# Swapping side chains in an antibody against a toxin-antitoxin system protein

The starting design is an antibody Fv, made of heavy (HC) and light (LC) variable domains, modelled against a toxin-antitoxin system protein from the Terrabacteria group. It sits across the target's helices and neighbouring loops.

Target: MKKLISCAFNIDTACVELHFTDGSIYSINCTAVENEVADNRFQRAELDYLIYNDPLAYADLVLNGDVEAYLNAVTEYQTYEK

Starting design: VH: QVQLQESGPGLVKPSETLSLTCTVSGFTEEFISIHWVRQAPGKGLEWLGVIFNLGFEYYNTPFTSRLTISVDTSKNQFSLKLSSVTAADTAVYYCARTRSLALDHWGQGTLVTVSS VL: EIVLTQSPDFQSVTPKEKVTITCRASQSVRLLLHWYQQKPDQSPKLLIKHASTSVSGIPSRFSGSGSGTDFTLTINSLEAEDAATYYCQQSVNRPYTFGQGTKLEIK

A model of the two together, with the target as the first chain:
């Protein structure tokens, strides 16, 4: 059974890439996700934060279909504060 | 509705390996992450690690040398193995699932006692 | 590792009173702070996610507030069945960590 070696953002492809022991790569197109789910600059900033600081959490949200609900919950307070 | 159930032996001898299974059912998502959390009698909750059903795994620092978390995707079974156990490893062991990064579903827990 | 410190460790309260429990993080957890209830011999149960977001099936008397490092769980008009231990937990960084717990008893 394959295991994850790394999960990181690839700036050249704009993808979060999951690299496995069998040499396979699962790529998440970050631009496509952002275009589909982000409605404002605060939500885009949150996605960027996850991509650079916690790409595993980013992948978890995207692969479970949670990303839009997550963005709406956590950016509402940031909007009120600014 | 997601259901999680821990199983395994309730008694383990010191220096041996503790082995537990979490069976997960009732989810509709293609991917799921399973966290393991333990609680020593009368104590608080301690996060042990996480595995995604694609095989992503991350261990809490004190356990990196002794803990293995794995998945059998054909059976939706997640396993925990903790080697070289001592009395300090006596605890209730939980598996739990996240949605939107919160642990929204927990198994019933299973008590493991480490005793001669 | 992010340390979460809860206050108080223990509180004995009368039904119908308002109860507040605090959680302080050693560094910012932004809004990724969650609250759990654990009754004796039971699994933890998610009460509040993302600092203040309601969870389906949880009574409206439970609410959460805060961001960054300072968080509060509030129980408005405490009920007898709320006797339990309450934990905060952060998911901004691995390892995920829990507060030490706050035990509520009913007089």

Numbering is sequential along each chain and follows no antibody scheme. Binder residues are marked HC or LC, and unmarked residues are the target's.

HC Phe31 rests on Leu63, HC Phe56 on Leu4 and Leu56, and HC Leu101 on Ala57, Leu61 and Tyr70. LC Leu31, LC Leu32 and LC His50 together cover Tyr70, Ala73, Val74 and Tyr77. Salt bridges join HC Glu57 to Lys3, HC Arg99 to Asp66, LC Arg30 to Glu46 and LC Arg94 to Asp54.

All structures and binding changes here come from computer prediction, with nothing measured in a lab.

## Trial 1: LC R94V

What happens when LC Arg94 becomes valine?

Result: Predicted binding is much weaker, and the starting design stays. The arginine pairs with Asp54 and lies against Leu56. The variant cannot be placed reliably on the target, plausibly because valine has neither the charge nor the reach to engage Asp54.

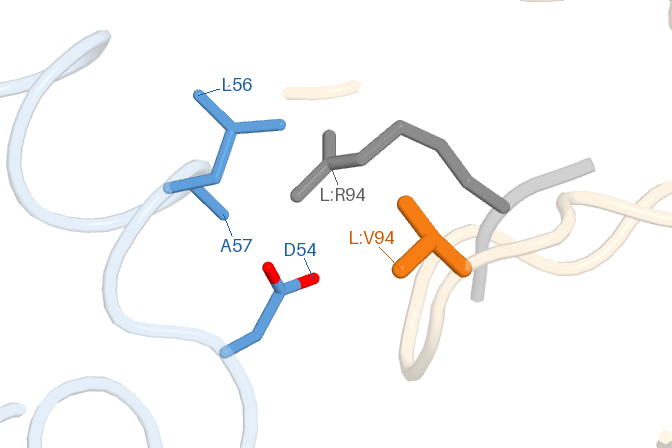
LC R94V, with the old side chain in gray, the new in orange, and target Asp54, Leu56 and Ala57 in blue. These views use one predicted model apiece and draw its polar contacts as dashes; the text follows the consensus of the predictions, so the two can differ.

## Trial 2: HC L54F

How does phenylalanine fare in place of HC Leu54?

Result: Predicted binding is stronger, making this the best design so far. The leucine only grazes Lys2 and Phe20. The phenylalanine settles against Phe20, and its backbone hydrogen-bonds to that of Leu4. The larger ring probably fills this hydrophobic spot more fully.

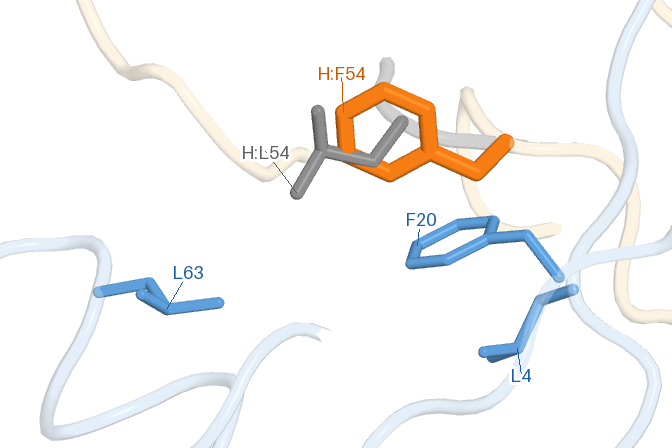
HC L54F beside target Leu4, Phe20 and Leu63.

## Trial 3: HC S100E

What does glutamate do in place of HC Ser100?

Result: Predicted binding is about the same, so the swap is not kept. Serine hydrogen-bonds to Asp66 and touches Tyr70. Glutamate also reaches Leu61 and Gly65 and bonds to the Asp66 backbone, but brings its negative charge near that aspartate. HC Arg99 loses its salt bridge there too, so gains and losses may cancel.

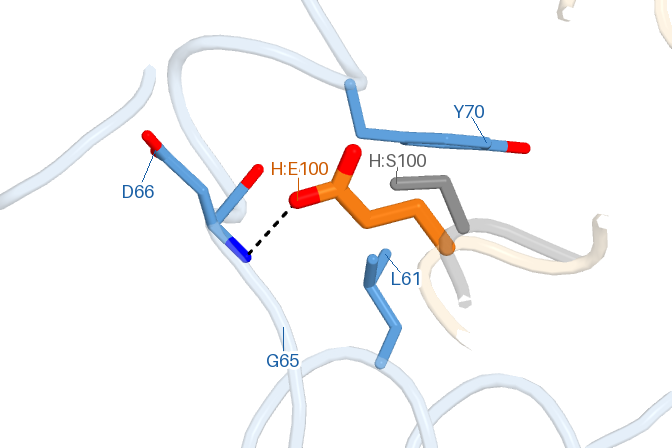
HC S100E among target Leu61, Gly65, Asp66 and Tyr70.

## Trial 4: HC E29R, HC F56Y, LC L32F

What follows from a charge reversal, an added hydroxyl and a new ring?

Result: The variant is predicted to bind much more weakly and is dropped. Beforehand, HC Glu29 touches Asn64, HC Phe56 covers Leu4 and Leu56, and LC Leu32 meets Tyr70. The new complex is too uncertain to read, and no single swap can be blamed.

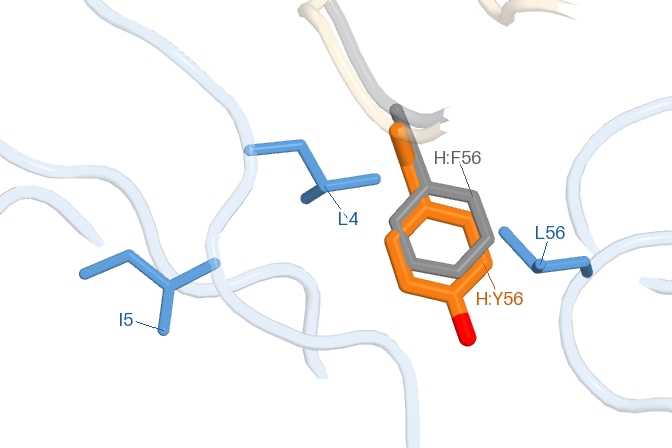
HC F56Y near target Leu4, Ile5 and Leu56.

## Trial 5: HC L101I, LC R30N, LC L32F

What if these residues facing the target's helices change together?

Result: Predicted binding is far weaker, and none of the swaps stays. No dependable binding position emerges. Asparagine cannot reproduce the salt bridge from LC Arg30 to Glu46, and both leucines touching Tyr70 are replaced by different shapes. Any of these changes could contribute.

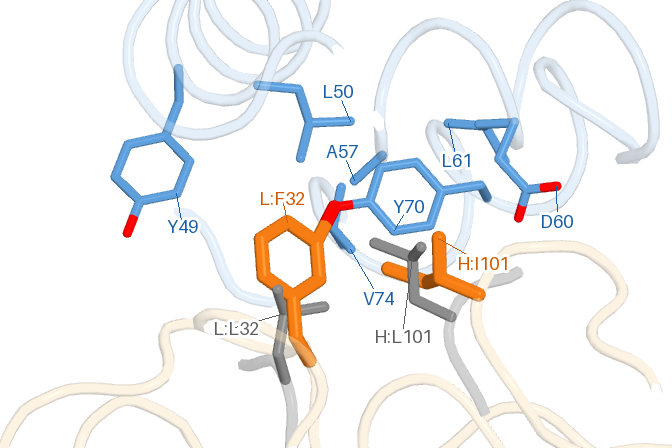
HC L101I and LC L32F with target residues including Ala57, Leu61 and Tyr70.

## Trial 6: HC E29D, HC S100A, LC R94K

How do three conservative swaps fare together?

Result: They weaken predicted binding and are set aside. The shorter HC Asp29 scarcely reaches Asn64. HC Ala100 keeps the backbone hydrogen bond to Asp66 but loses the one from serine's hydroxyl, while LC Lys94 preserves the Asp54 salt bridge. Small losses may add up, though none is isolated.

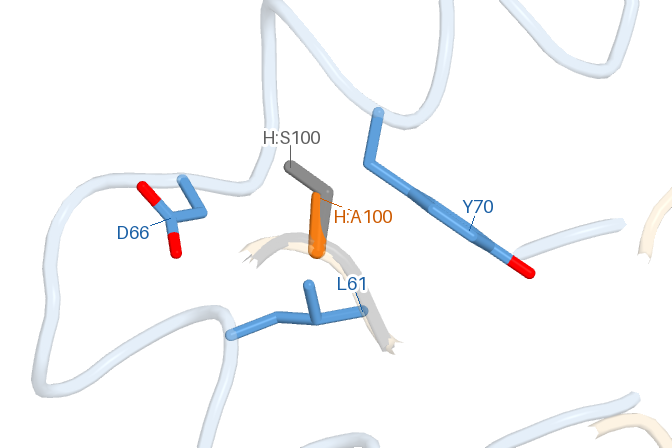
HC S100A beside target Leu61, Asp66 and Tyr70.

## Trial 7: LC L32F

What does phenylalanine in place of LC Leu32 do by itself?

Result: Predicted binding is weaker, so leucine stays. The ring keeps the Tyr70 contact and adds Leu50, which leaves the decline unexplained. The drop is smaller than in trials 4 and 5, suggesting that the other swaps there added to the harm.

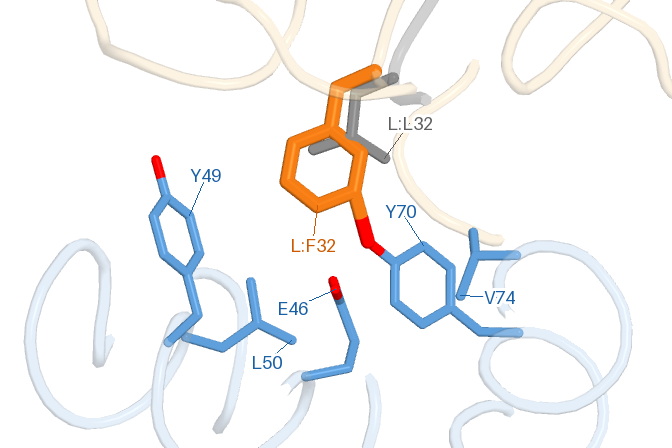
LC L32F amid target Glu46, Tyr49, Leu50, Tyr70 and Val74.

## Trial 8: HC Y58I, HC S100E

What happens when the glutamate of trial 3 is paired with isoleucine in CDR-H2?

Result: Predicted binding is stronger, and both swaps are carried forward. HC Tyr58 has no consistent target contact, whereas HC Ile58 brushes Leu56. HC Glu100 sits as in trial 3, still close to the like charge of Asp66. Since it changed little alone, the comparison points to the isoleucine, although so light a contact hardly explains the gain.

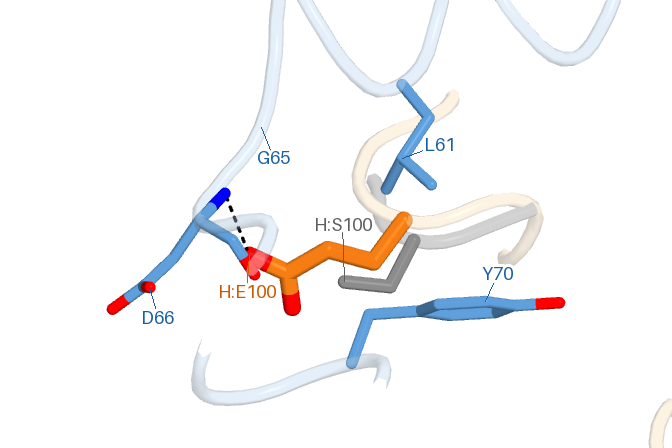
HC S100E facing target Leu61, Gly65, Asp66 and Tyr70.

## Trial 9: HC E100G

What if HC Glu100 now becomes glycine?

Result: The swap strengthens predicted binding and gives the best design so far. Glutamate's broad contact shrinks to a faint touch on Leu61 and Asp66. However, the like-charge pairing disappears, and LC Lys49 forms a salt bridge with Asp66. In this setting, better electrostatics may outweigh the lost packing.

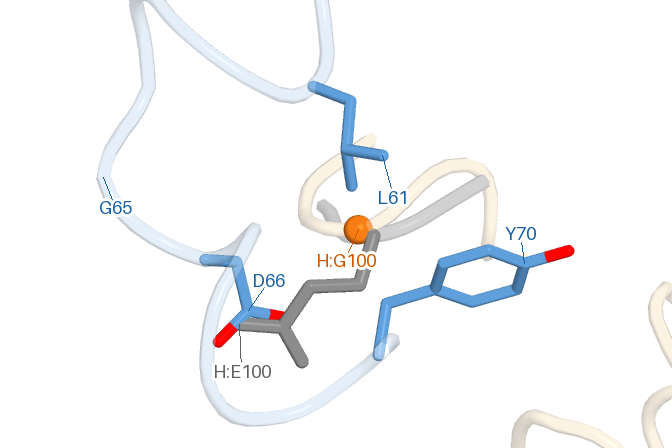
HC E100G with target Leu61, Gly65, Asp66 and Tyr70.

## Trial 10: HC F31N

How does asparagine fare in place of HC Phe31?

Result: Binding is predicted to be weaker, and phenylalanine remains. Its ring lies against Leu18, Asp60 and Leu63, whereas asparagine just skims Asn64 and the binder shifts on the target. A small polar side chain seems a poor substitute on this largely hydrophobic patch.

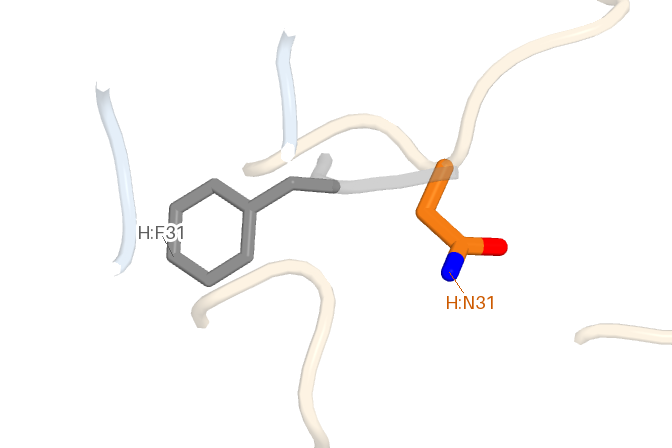
HC F31N, with the old binder laid onto the new pose and no target residue close enough to draw.

## Trial 11: HC F52L

What does leucine do in place of HC Phe52?

Result: Predicted binding is much weaker, so the swap is discarded. Phenylalanine presses against Leu56, which leucine hardly reaches. HC Phe31 also loses Leu18 and Asp60, and HC Phe56 loses Ile5. The ring may help seat the other aromatic residues as well as making its own contact.

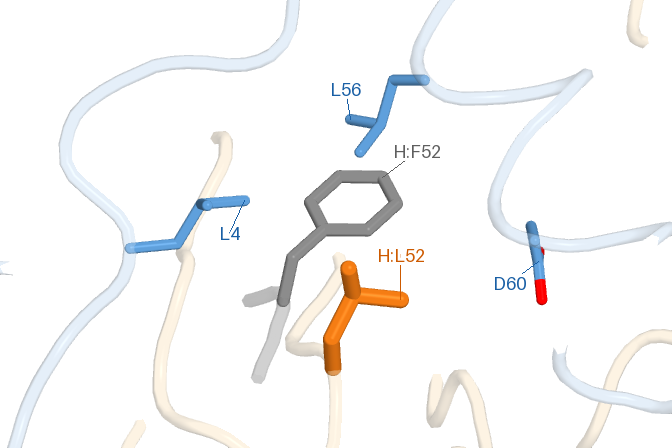
HC F52L near target Leu4, Leu56 and Asp60.

## Trial 12: HC F52R, HC F56S, HC R99N

What if two CDR-H2 rings give way to arginine and serine, while HC Arg99 becomes asparagine?

Result: Predicted binding is far weaker, and the best design so far stands. The rings cover Leu4, Ile5 and Leu56 between them, and HC Arg99 bonds to the Asn64 backbone. Lost hydrophobic cover is a likely cause, but there is no trustworthy model of the variant to check it against.

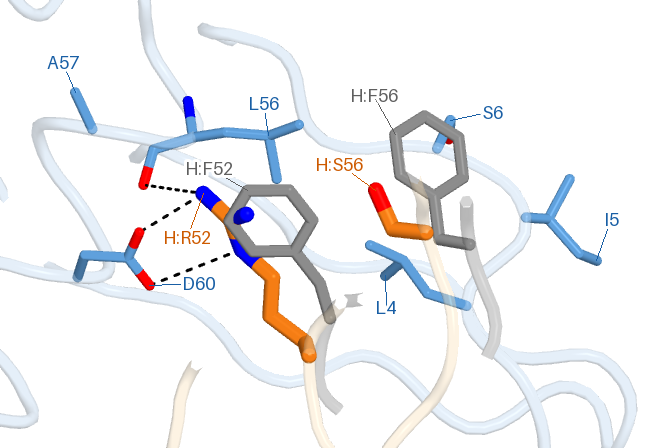
HC F56S and HC F52R with target residues including Leu4, Ile5, Leu56 and Asp60.

## Trial 13: HC F31I, HC F52R

How does that same arginine fare alongside isoleucine in CDR-H1?

Result: The pair greatly weakens predicted binding and is not kept. It removes the ring against Leu18, Asp60 and Leu63 along with a ring against Leu56. The replacements may fit these surfaces poorly, though their placement is uncertain and their effects cannot be separated.

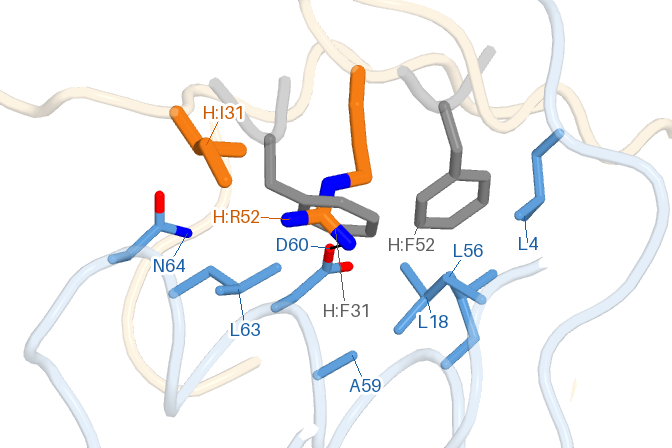
HC F31I and HC F52R with target residues including Leu18, Leu56, Asp60 and Leu63.

## Trial 14: HC E57D, LC R30F, LC R94H

What comes of shortening an acidic side chain and exchanging two arginines for rings?

Result: Predicted binding is much weaker, and the swaps are dropped. HC Glu57 has no lasting contact by now, but the arginines pair with Glu46 and Asp54. Phenylalanine is uncharged and histidine mostly so. Losing those salt bridges could explain why the variant finds no reliable position.

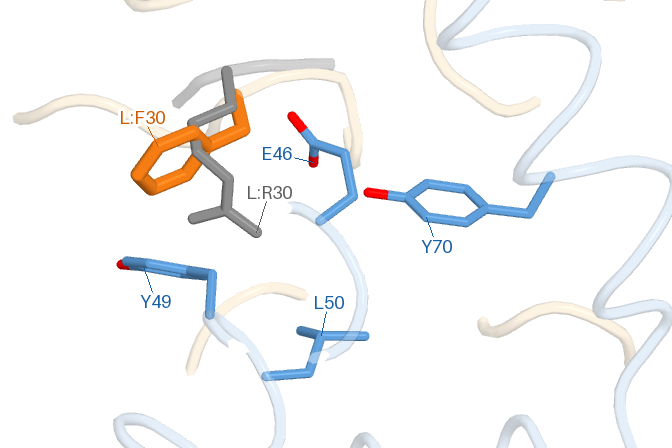
LC R30F beside target Glu46, Tyr49, Leu50 and Tyr70.

## Trial 15: HC G55E, HC F56I, HC L101I

What do a glutamate and two isoleucines do in the heavy-chain loops?

Result: With far weaker predicted binding, the variant is set aside. HC Gly55 lies lightly against Lys3 and Leu4, HC Phe56 covers Leu4, Ile5 and Leu56, and HC Leu101 meets Ala57 and Asp60. Crowding at the glycine site or altered packing could be responsible, but the new contacts cannot be modelled with confidence.

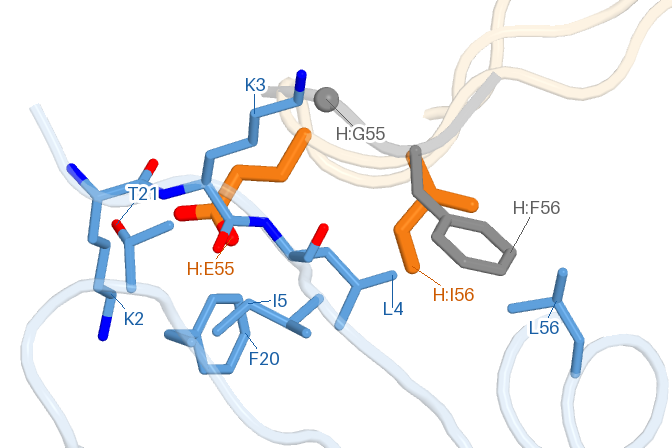
HC F56I and HC G55E, laid onto the earlier design's pose, near target residues including Lys3, Leu4, Ile5 and Leu56.

## Trial 16: HC S33R

What happens when HC Ser33 becomes arginine?

Result: Predicted binding is much weaker, so serine stays. Its hydrogen bond to Asp60 becomes a salt bridge, but HC Phe31 loses Leu18 and Asp60, and HC Phe56 loses Ile5. Arginine's bulk probably disturbs nearby packing by more than the charge pair repays.

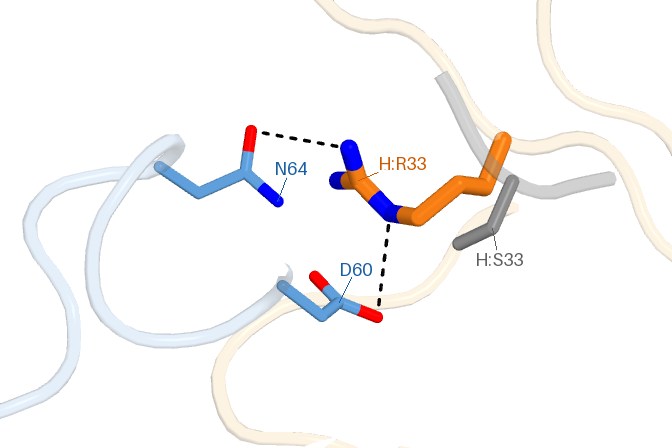
HC S33R with target Asp60 and Asn64.

## Trial 17: LC L32I

How does isoleucine fare in place of LC Leu32?

Result: The swap makes predicted binding far weaker and is discarded. Isoleucine keeps Tyr70 and adds Val74, while HC Thr98 and HC Leu101 lose their hold on Asp60. Branching closer to the backbone may nudge the interface, though the contacts do not clearly account for so large a drop.

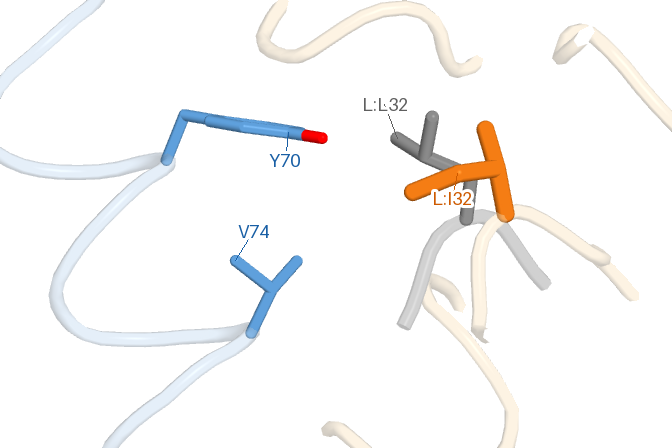
LC L32I beside target Tyr70 and Val74.

## Trial 18: HC I32Y, HC G100E, HC D104E

What follows from a tyrosine in CDR-H1 and two glutamates in CDR-H3?

Result: Predicted binding is stronger, and all three swaps are kept. HC Tyr32 rests on Asn64, where isoleucine had no stable contact. HC Glu100 again spans Leu61, Gly65, Asp66 and Tyr70 and bonds to the Asp66 backbone, while the LC Lys49 salt bridge goes. Neither residue at HC position 104 holds a target contact. The gain cannot be assigned to any one swap.

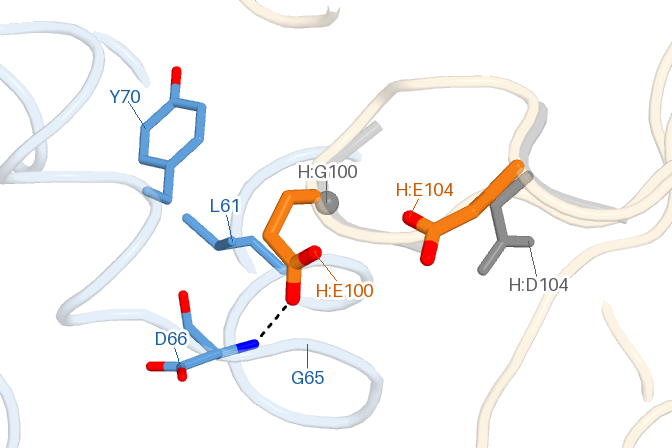
HC G100E and HC D104E with target Leu61, Gly65, Asp66 and Tyr70.

## What does this target want from a binder?

The design from trial 18 is the best overall, with a confidently modelled interface and much stronger predicted binding than the start. It carries HC I32Y, L54F, Y58I, S100E and D104E, and its light chain is unchanged.

Final design: VH: QVQLQESGPGLVKPSETLSLTCTVSGFTEEFYSIHWVRQAPGKGLEWLGVIFNFGFEIYNTPFTSRLTISVDTSKNQFSLKLSSVTAADTAVYYCARTRELALEHWGQGTLVTVSS VL: EIVLTQSPDFQSVTPKEKVTITCRASQSVRLLLHWYQQKPDQSPKLLIKHASTSVSGIPSRFSGSGSGTDFTLTINSLEAEDAATYYCQQSVNRPYTFGQGTKLEIK

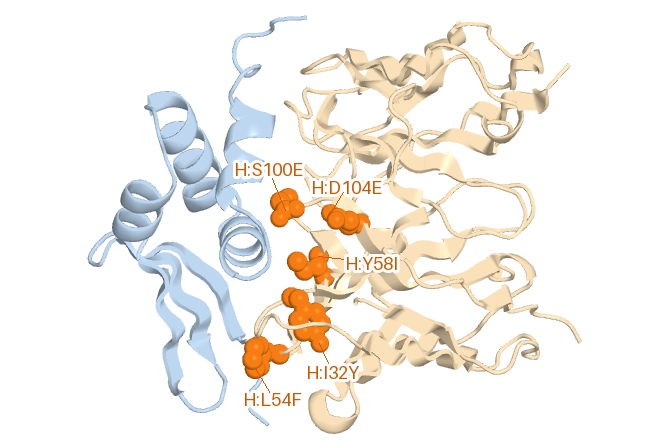
The final complex, with the target in pale blue, the binder in pale orange and side chains that differ from the start as orange spheres.

The predictions favor aromatic rings at HC positions 31, 52, 54 and 56, covering the hydrophobic surface formed by Leu4, Ile5, Leu18, Phe20, Leu56 and Leu63. Against Tyr70, they prefer LC Leu32 to phenylalanine or isoleucine, with HC Leu101 alongside. They also favor keeping LC Arg30 and LC Arg94 opposite Glu46 and Asp54, and the small, polar HC Ser33 at Asp60. The evidence for HC Phe56, HC Leu101 and LC Arg30 is less direct, since they change only in combination with other swaps.

HC position 100 seems to depend on its surroundings: glycine beats glutamate as a lone swap, yet the best design has glutamate. Elsewhere, the predictions argue against shrinking the rings or replacing them with polar groups, neutralizing the two light-chain arginines, or putting a bulky residue at HC position 33. An added contact, even a salt bridge, is worth judging by what it displaces.